Biochemist: The target is the bacterial ribonuclease VapC: MNVVDSSGWIEYLSGGPNVAFFSEPIEDVDSLLVPTLSLFEVYRHLLRHGGKAHALTIVAAMRQGRIVDLDDRLALDAAELSVATRLALAASMLLATARAHGAMFWTQDADFEGIEGVRLKRKP

The starting antibody Fv, numbered sequentially along each chain, is: VH: EVQLVQSGAEVKKPGSSVKVSCKASGGNLKYDAISWVRQAPGQGLEWMGVIALPLSYRNYAQKFQGRVTITADESTSTAYMELSSLRSEDTAVYYCARTDALLPSADGFNYWGQGTLVTVSS VL: NFMLTQPHSVSESPGKTVTISCTRSSGKDGKLDVQWYQQRPGSAPTTVIYDNNKRASGVPDRFSGSIDSSSNSASLTISGLKTEDEADYYCQSLDEPDLTYVFGGGTKLTVL

All structures and binding outcomes here are computed predictions, not measurements.

What happens with heavy-chain K30T/Y57V and light-chain D51Y?

Structural biologist: Heavy-chain Tyr57 lies against target Thr57, Ala60, Ala61 and Gln64, while heavy-chain Lys30 has no steady partner. Light-chain Asp51 hydrogen-bonds to the backbone of target Lys52. The mutant ranks far below the start, with no reliable pose. Losing the ring or the hydrogen bond could be responsible.

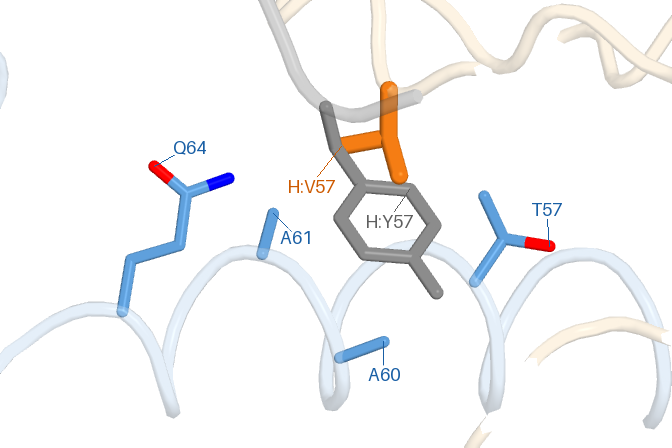
Heavy-chain Y57V beside target Thr57, Ala60, Ala61 and Gln64, with the old side chain gray, the new orange and the target blue. Throughout, dashed lines are the polar contacts of just the one model drawn; the description keeps to bonds found in a majority of the models.

Biochemist: And heavy-chain G108T/F109N with light-chain L99Y?

Structural biologist: Neither heavy-chain residue steadily touches the target, and light-chain Leu99 only grazes target Leu56 and Ala60. Computed binding goes up sharply, making this the best design so far. Light-chain Tyr99 covers target Leu56, Ala60 and Arg63. The pose shifts, bringing heavy-chain Ala33 onto target Thr57 and breaking a salt bridge between light-chain Glu96 and target Lys52. The broader packing may help, but the heavy-chain mutations could also matter by reshaping CDR-H3.

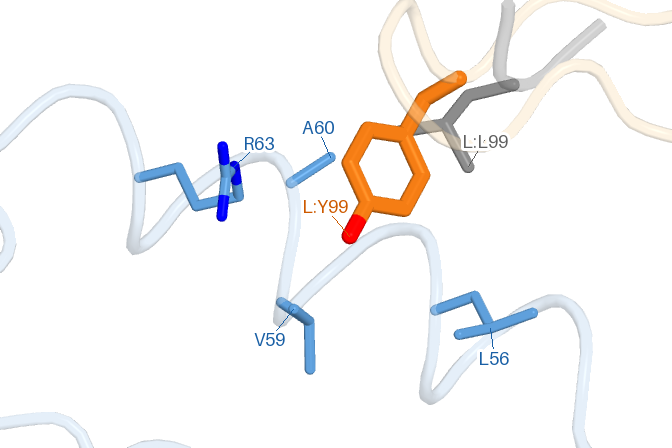
Light-chain L99Y beside target Leu56, Ala60 and Arg63.

Biochemist: Building on that, what about heavy-chain Y31L/A52Q/P54Y?

Structural biologist: Heavy-chain Tyr31 contacts target Leu13 and hydrogen-bonds with Ser14 and His54. Heavy-chain Ala52 brushes target Thr57, and heavy-chain Pro54 rests on target Leu13. The calculation strongly disfavors the mutant and finds no dependable pose. Bulkier residues may crowd CDR-H2, which also loses proline's rigidity.

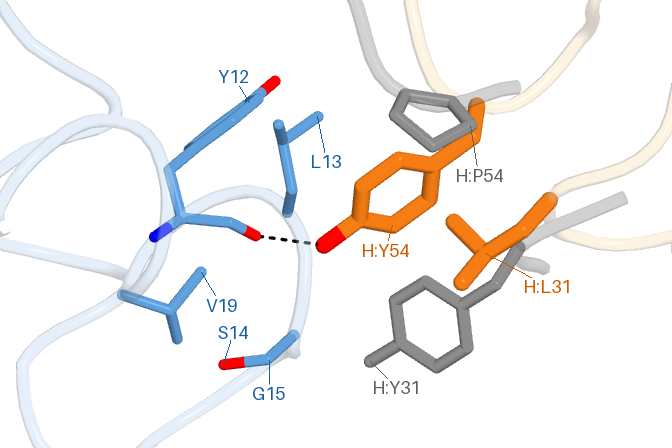
Heavy-chain Y31L/P54Y near target Tyr12, Leu13 and Ser14.

Biochemist: How about heavy-chain Y57F/L103S with light-chain Y99R?

Structural biologist: Heavy-chain Tyr57 and light-chain Tyr99 both lie around target Ala60, and heavy-chain Leu103 meets target Lys52 and Ala53. This scores far below the best design so far. Heavy-chain Phe57 keeps the tyrosine's contacts, but heavy-chain Ser103 loses touch, and light-chain Arg99 sits near target Arg63. Lost packing and charge repulsion are the likely costs.

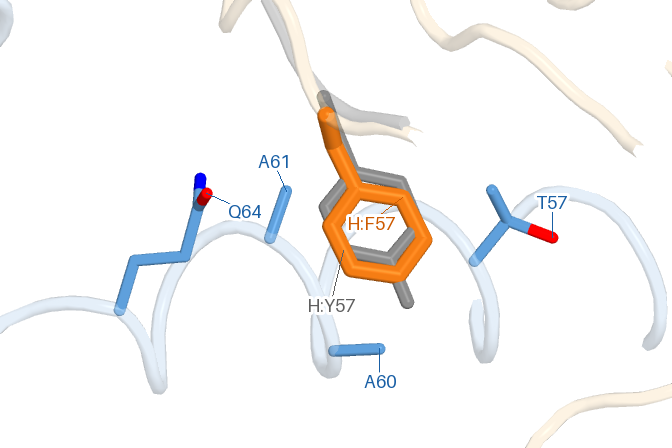
Heavy-chain Y57F with target Thr57, Ala60, Ala61 and Gln64.

Biochemist: And heavy-chain Y31N with light-chain K31R/Y99N?

Structural biologist: Heavy-chain Tyr31 engages target Leu13, Ser14 and His54, and light-chain Tyr99 covers target Leu56, Ala60 and Arg63. Light-chain Lys31 has no stable contact. The mutant is predicted to improve binding and becomes the best design so far. Both asparagines touch less, and light-chain Arg31 stays unengaged. Heavy-chain Leu55 trades packing against target Tyr12 for a backbone hydrogen bond to target Gln64, but the contacts don't clearly explain the gain.

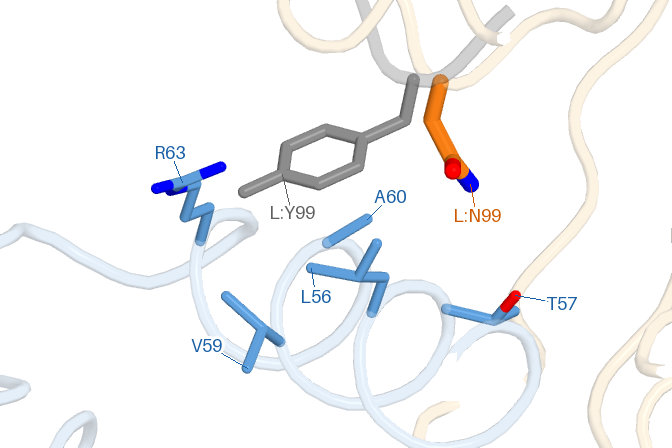
Light-chain Y99N near target Leu56, Ala60 and Arg63.

Biochemist: From there, what do heavy-chain N31Y/A33F and light-chain T100V do?

Structural biologist: Heavy-chain Asn31 skims target Leu13 and His54, heavy-chain Ala33 sits on target Thr57, and light-chain Thr100 lacks a steady partner. Computed binding goes down steeply. Heavy-chain Tyr31 reaches target Gly15, and heavy-chain Phe33 spreads over target His54, Thr57 and Ile58. The pose shifts and heavy-chain Pro54 loses its packing, suggesting the phenylalanine needs too much room.

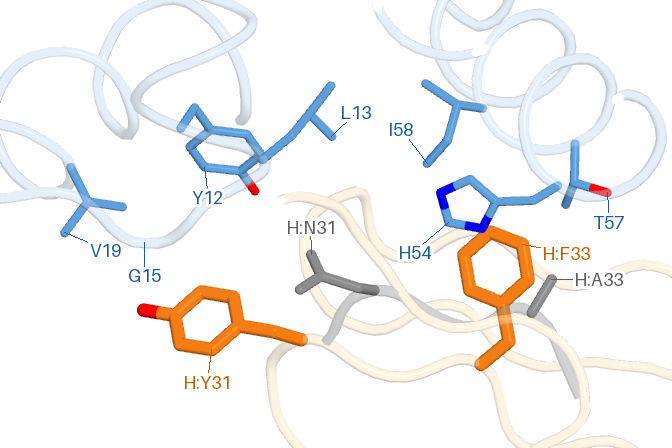
Heavy-chain N31Y/A33F near target Gly15, His54, Thr57 and Ile58.

Biochemist: What about heavy-chain N31L/T99I/D100E?

Structural biologist: Heavy-chain Asn31 and Thr99 make only glancing contacts, whereas heavy-chain Asp100 touches target Gly51 and hydrogen-bonds to the backbone of target Ala53 and His54. The mutant ranks much lower. Heavy-chain Leu31 meets target Leu13 and Ser14 in a shifted pose, but heavy-chain Ile99 disengages and Glu100 loses those bonds. Glutamate keeps the charge, so its extra length may be the problem.

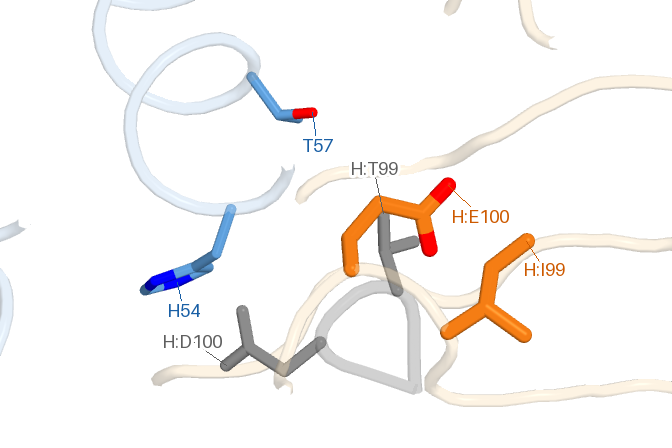
Heavy-chain T99I/D100E near target His54 and Thr57, with the old binder laid onto the new pose.

Biochemist: And heavy-chain A33F/L102P with light-chain P97N?

Structural biologist: Of these, only heavy-chain Ala33 has a steady contact, with target Thr57. The combination is predicted to impair binding severely. Heavy-chain Phe33 again covers target His54, Thr57 and Ile58, the pose moves, and heavy-chain Leu55 loses its backbone bond to target Tyr12. That again suggests crowding, although the proline might also distort CDR-H3.

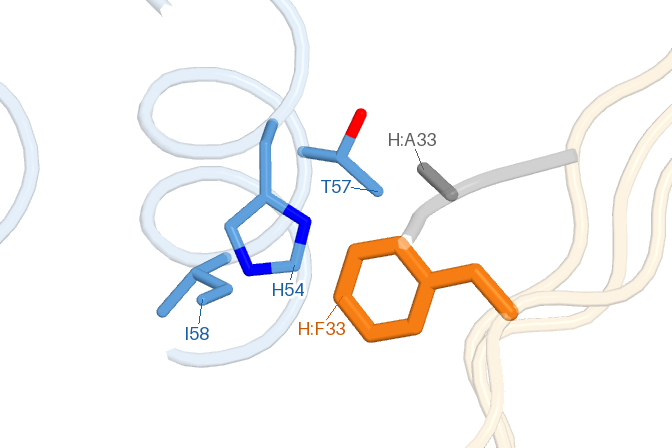
Heavy-chain A33F beside target His54, Thr57 and Ile58.

Biochemist: How does heavy-chain D32H/A33Q/D100H fare?

Structural biologist: Heavy-chain Asp32 grazes target His54, heavy-chain Ala33 meets target Thr57, and heavy-chain Asp100 holds the target backbone. It scores far below the best design so far. Heavy-chain Gln33 and His100 both hydrogen-bond with target His54 in an altered pose, while heavy-chain His32 is unengaged. The new bonds apparently cannot replace the aspartate's hold and the alanine's close fit.

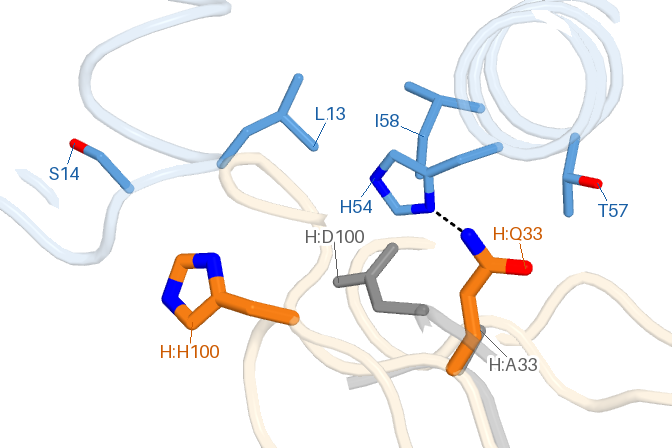
Heavy-chain A33Q/D100H near target His54 and Thr57, with the old binder superposed on the new pose.

Biochemist: And heavy-chain D32H/A33L/L55V?

Structural biologist: Heavy-chain Asp32 and Ala33 sit by target His54 and Thr57. Heavy-chain Leu55 nestles among target Trp9, Ile26 and Ala61, its backbone bonding to target Tyr12 and Gln64. The mutant is heavily disfavored, and no trustworthy pose emerges. Valine may be too short for that pocket, or leucine too large at heavy-chain position 33.

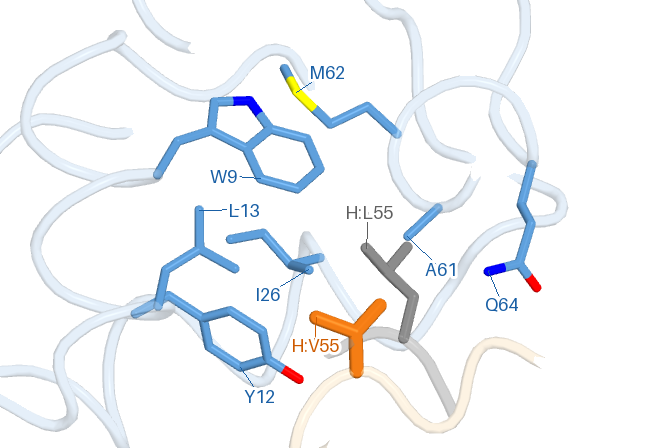
Heavy-chain L55V among target Trp9, Tyr12, Ile26 and Ala61.

Biochemist: What of heavy-chain K30H/A52T/Y57R?

Structural biologist: Heavy-chain Lys30 brushes target Gly15, heavy-chain Ala52 skims target Thr57 and Ile58, and heavy-chain Tyr57 covers target Thr57, Ala60 and Ala61. Computed binding falls a long way, leaving the pose uncertain. A charged arginine plausibly suits that alanine-rich helix face less than a flat ring does.

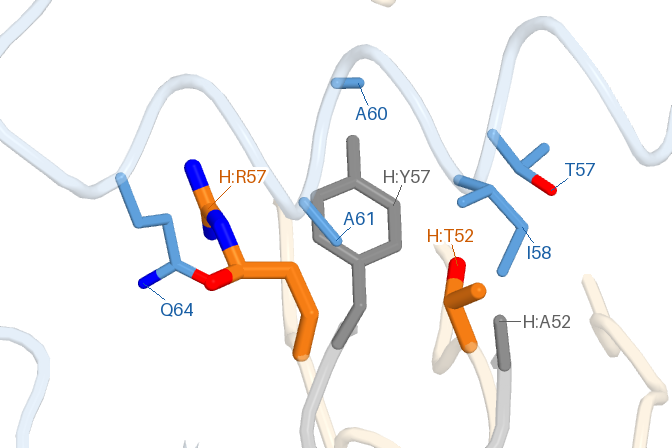
Heavy-chain A52T/Y57R beside target Thr57, Ile58, Ala60 and Ala61.

Biochemist: And heavy-chain P54L/L55W/Y57F?

Structural biologist: Heavy-chain Pro54 rests on target Leu13 and Ile58, with heavy-chain Leu55 in the pocket and Tyr57 on the helix face. This ranks far lower. All the replacements make contact, and heavy-chain Trp55 also reaches target Val29 and Met62, but without the leucine's backbone hydrogen bonds. Extra bulk may come at the expense of loop geometry.

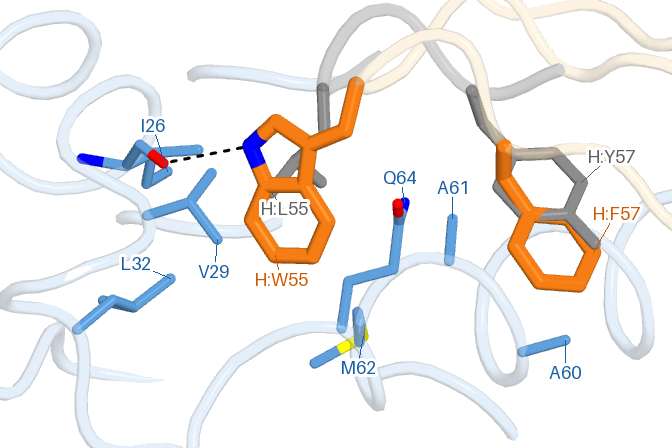
Heavy-chain L55W/Y57F near target Ile26, Val29, Ala61 and Met62.

Biochemist: What about heavy-chain L55F/L103N with light-chain R31K?

Structural biologist: Heavy-chain Leu55 occupies the pocket, heavy-chain Leu103 touches target Ala53, and light-chain Arg31 has no lasting contact. The mutant is predicted to impair binding greatly. Heavy-chain Phe55 packs more widely yet, like tryptophan, loses the backbone bonds, a likely cost. Heavy-chain Asn103 still meets target Ala53, though a polar amide may suit it less.

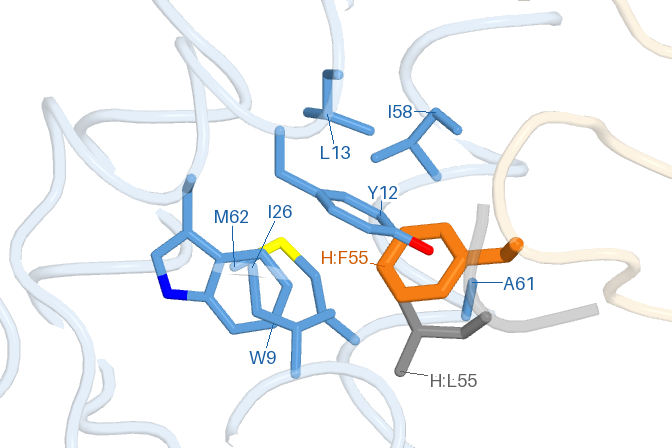
Heavy-chain L55F among target Trp9, Tyr12, Leu13 and Ile26.

Biochemist: And heavy-chain N31F/D100W with light-chain Y101L?

Structural biologist: Heavy-chain Asn31 grazes target Leu13 and His54, light-chain Tyr101 grazes target Ala53, and heavy-chain Asp100 bonds to the target backbone. The calculation strongly disfavors this one. In a shifted pose, heavy-chain Phe31 meets target Gly15 and Val19, and heavy-chain Trp100 meets target Gly50 and His54. Light-chain Leu101 remains marginal. Losing the carboxylate's hydrogen bonds probably contributes.

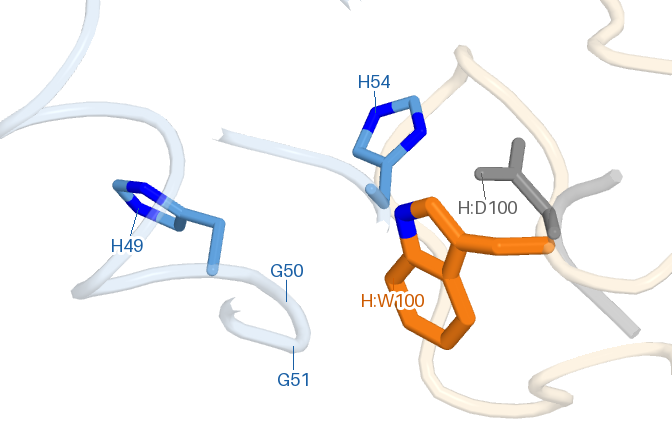
Heavy-chain D100W near target Gly50, Gly51 and His54, with the old binder overlaid on the new pose.

Biochemist: How about heavy-chain N31Y/D32S/P104V?

Structural biologist: Heavy-chain Asn31 and Asp32 lightly touch target His54, and heavy-chain Pro104 has no steady partner. It scores far below the best design so far. Only heavy-chain Tyr31 engages, along target Leu13, Ser14 and Gly15, while the pose shifts and heavy-chain Ala33, Pro54 and Leu55 each lose an interaction. Earlier designs accommodate that tyrosine, so altered loop shapes may share the blame.

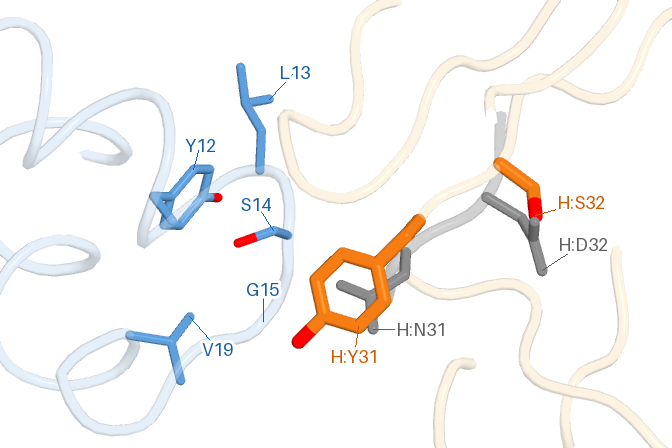
Heavy-chain N31Y/D32S near target Leu13, Ser14 and Gly15, with the old binder placed on the new pose.

Biochemist: Which design is best overall?

Structural biologist: The one carrying heavy-chain Y31N/G108T/F109N and light-chain K31R/L99N. It ranks far above the start and has a confidently predicted interface: VH: EVQLVQSGAEVKKPGSSVKVSCKASGGNLKNDAISWVRQAPGQGLEWMGVIALPLSYRNYAQKFQGRVTITADESTSTAYMELSSLRSEDTAVYYCARTDALLPSADTNNYWGQGTLVTVSS VL: NFMLTQPHSVSESPGKTVTISCTRSSGKDGRLDVQWYQQRPGSAPTTVIYDNNKRASGVPDRFSGSIDSSSNSASLTISGLKTEDEADYYCQSLDEPDNTYVFGGGTKLTVL

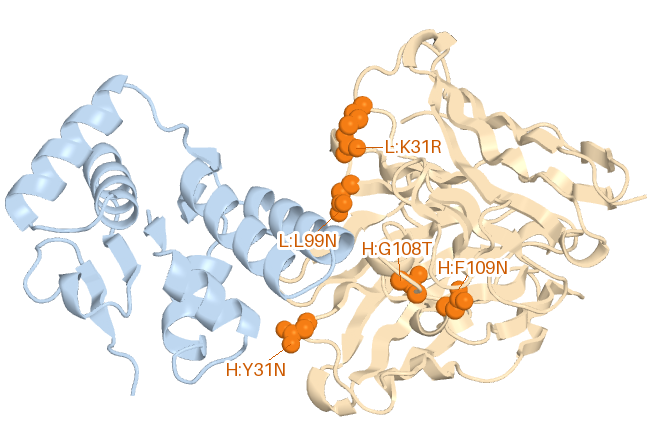
The final complex, with the target pale blue, the binder pale orange and side chains that differ from the start as orange spheres.

Biochemist: So what does this target want from a binder?

Structural biologist: The predictions favor a closely fitted, largely hydrophobic CDR-H2. Heavy-chain Pro54 sits on target Leu13 and Ile58, heavy-chain Leu55 fits among target Trp9, Ile26 and Ala61 with its backbone bonds intact, and heavy-chain Tyr57 lays its ring along the helix. They also favor a small heavy-chain Ala33 against target Thr57, the short carboxylate of heavy-chain Asp100 at the backbone of target Ala53 and His54, and a nonpolar heavy-chain Leu103 nearby. Neutral asparagines are accommodated at heavy-chain position 31 and light-chain position 99.

Because the mutations come in groups, each preference is an inference. The calculation argues against enlarging heavy-chain Ala33, putting aromatics in place of heavy-chain Leu55, replacing heavy-chain Asp100, or bringing positive charge near target Arg63. Mutants that add packing but give up the backbone hydrogen bonds consistently rank lower.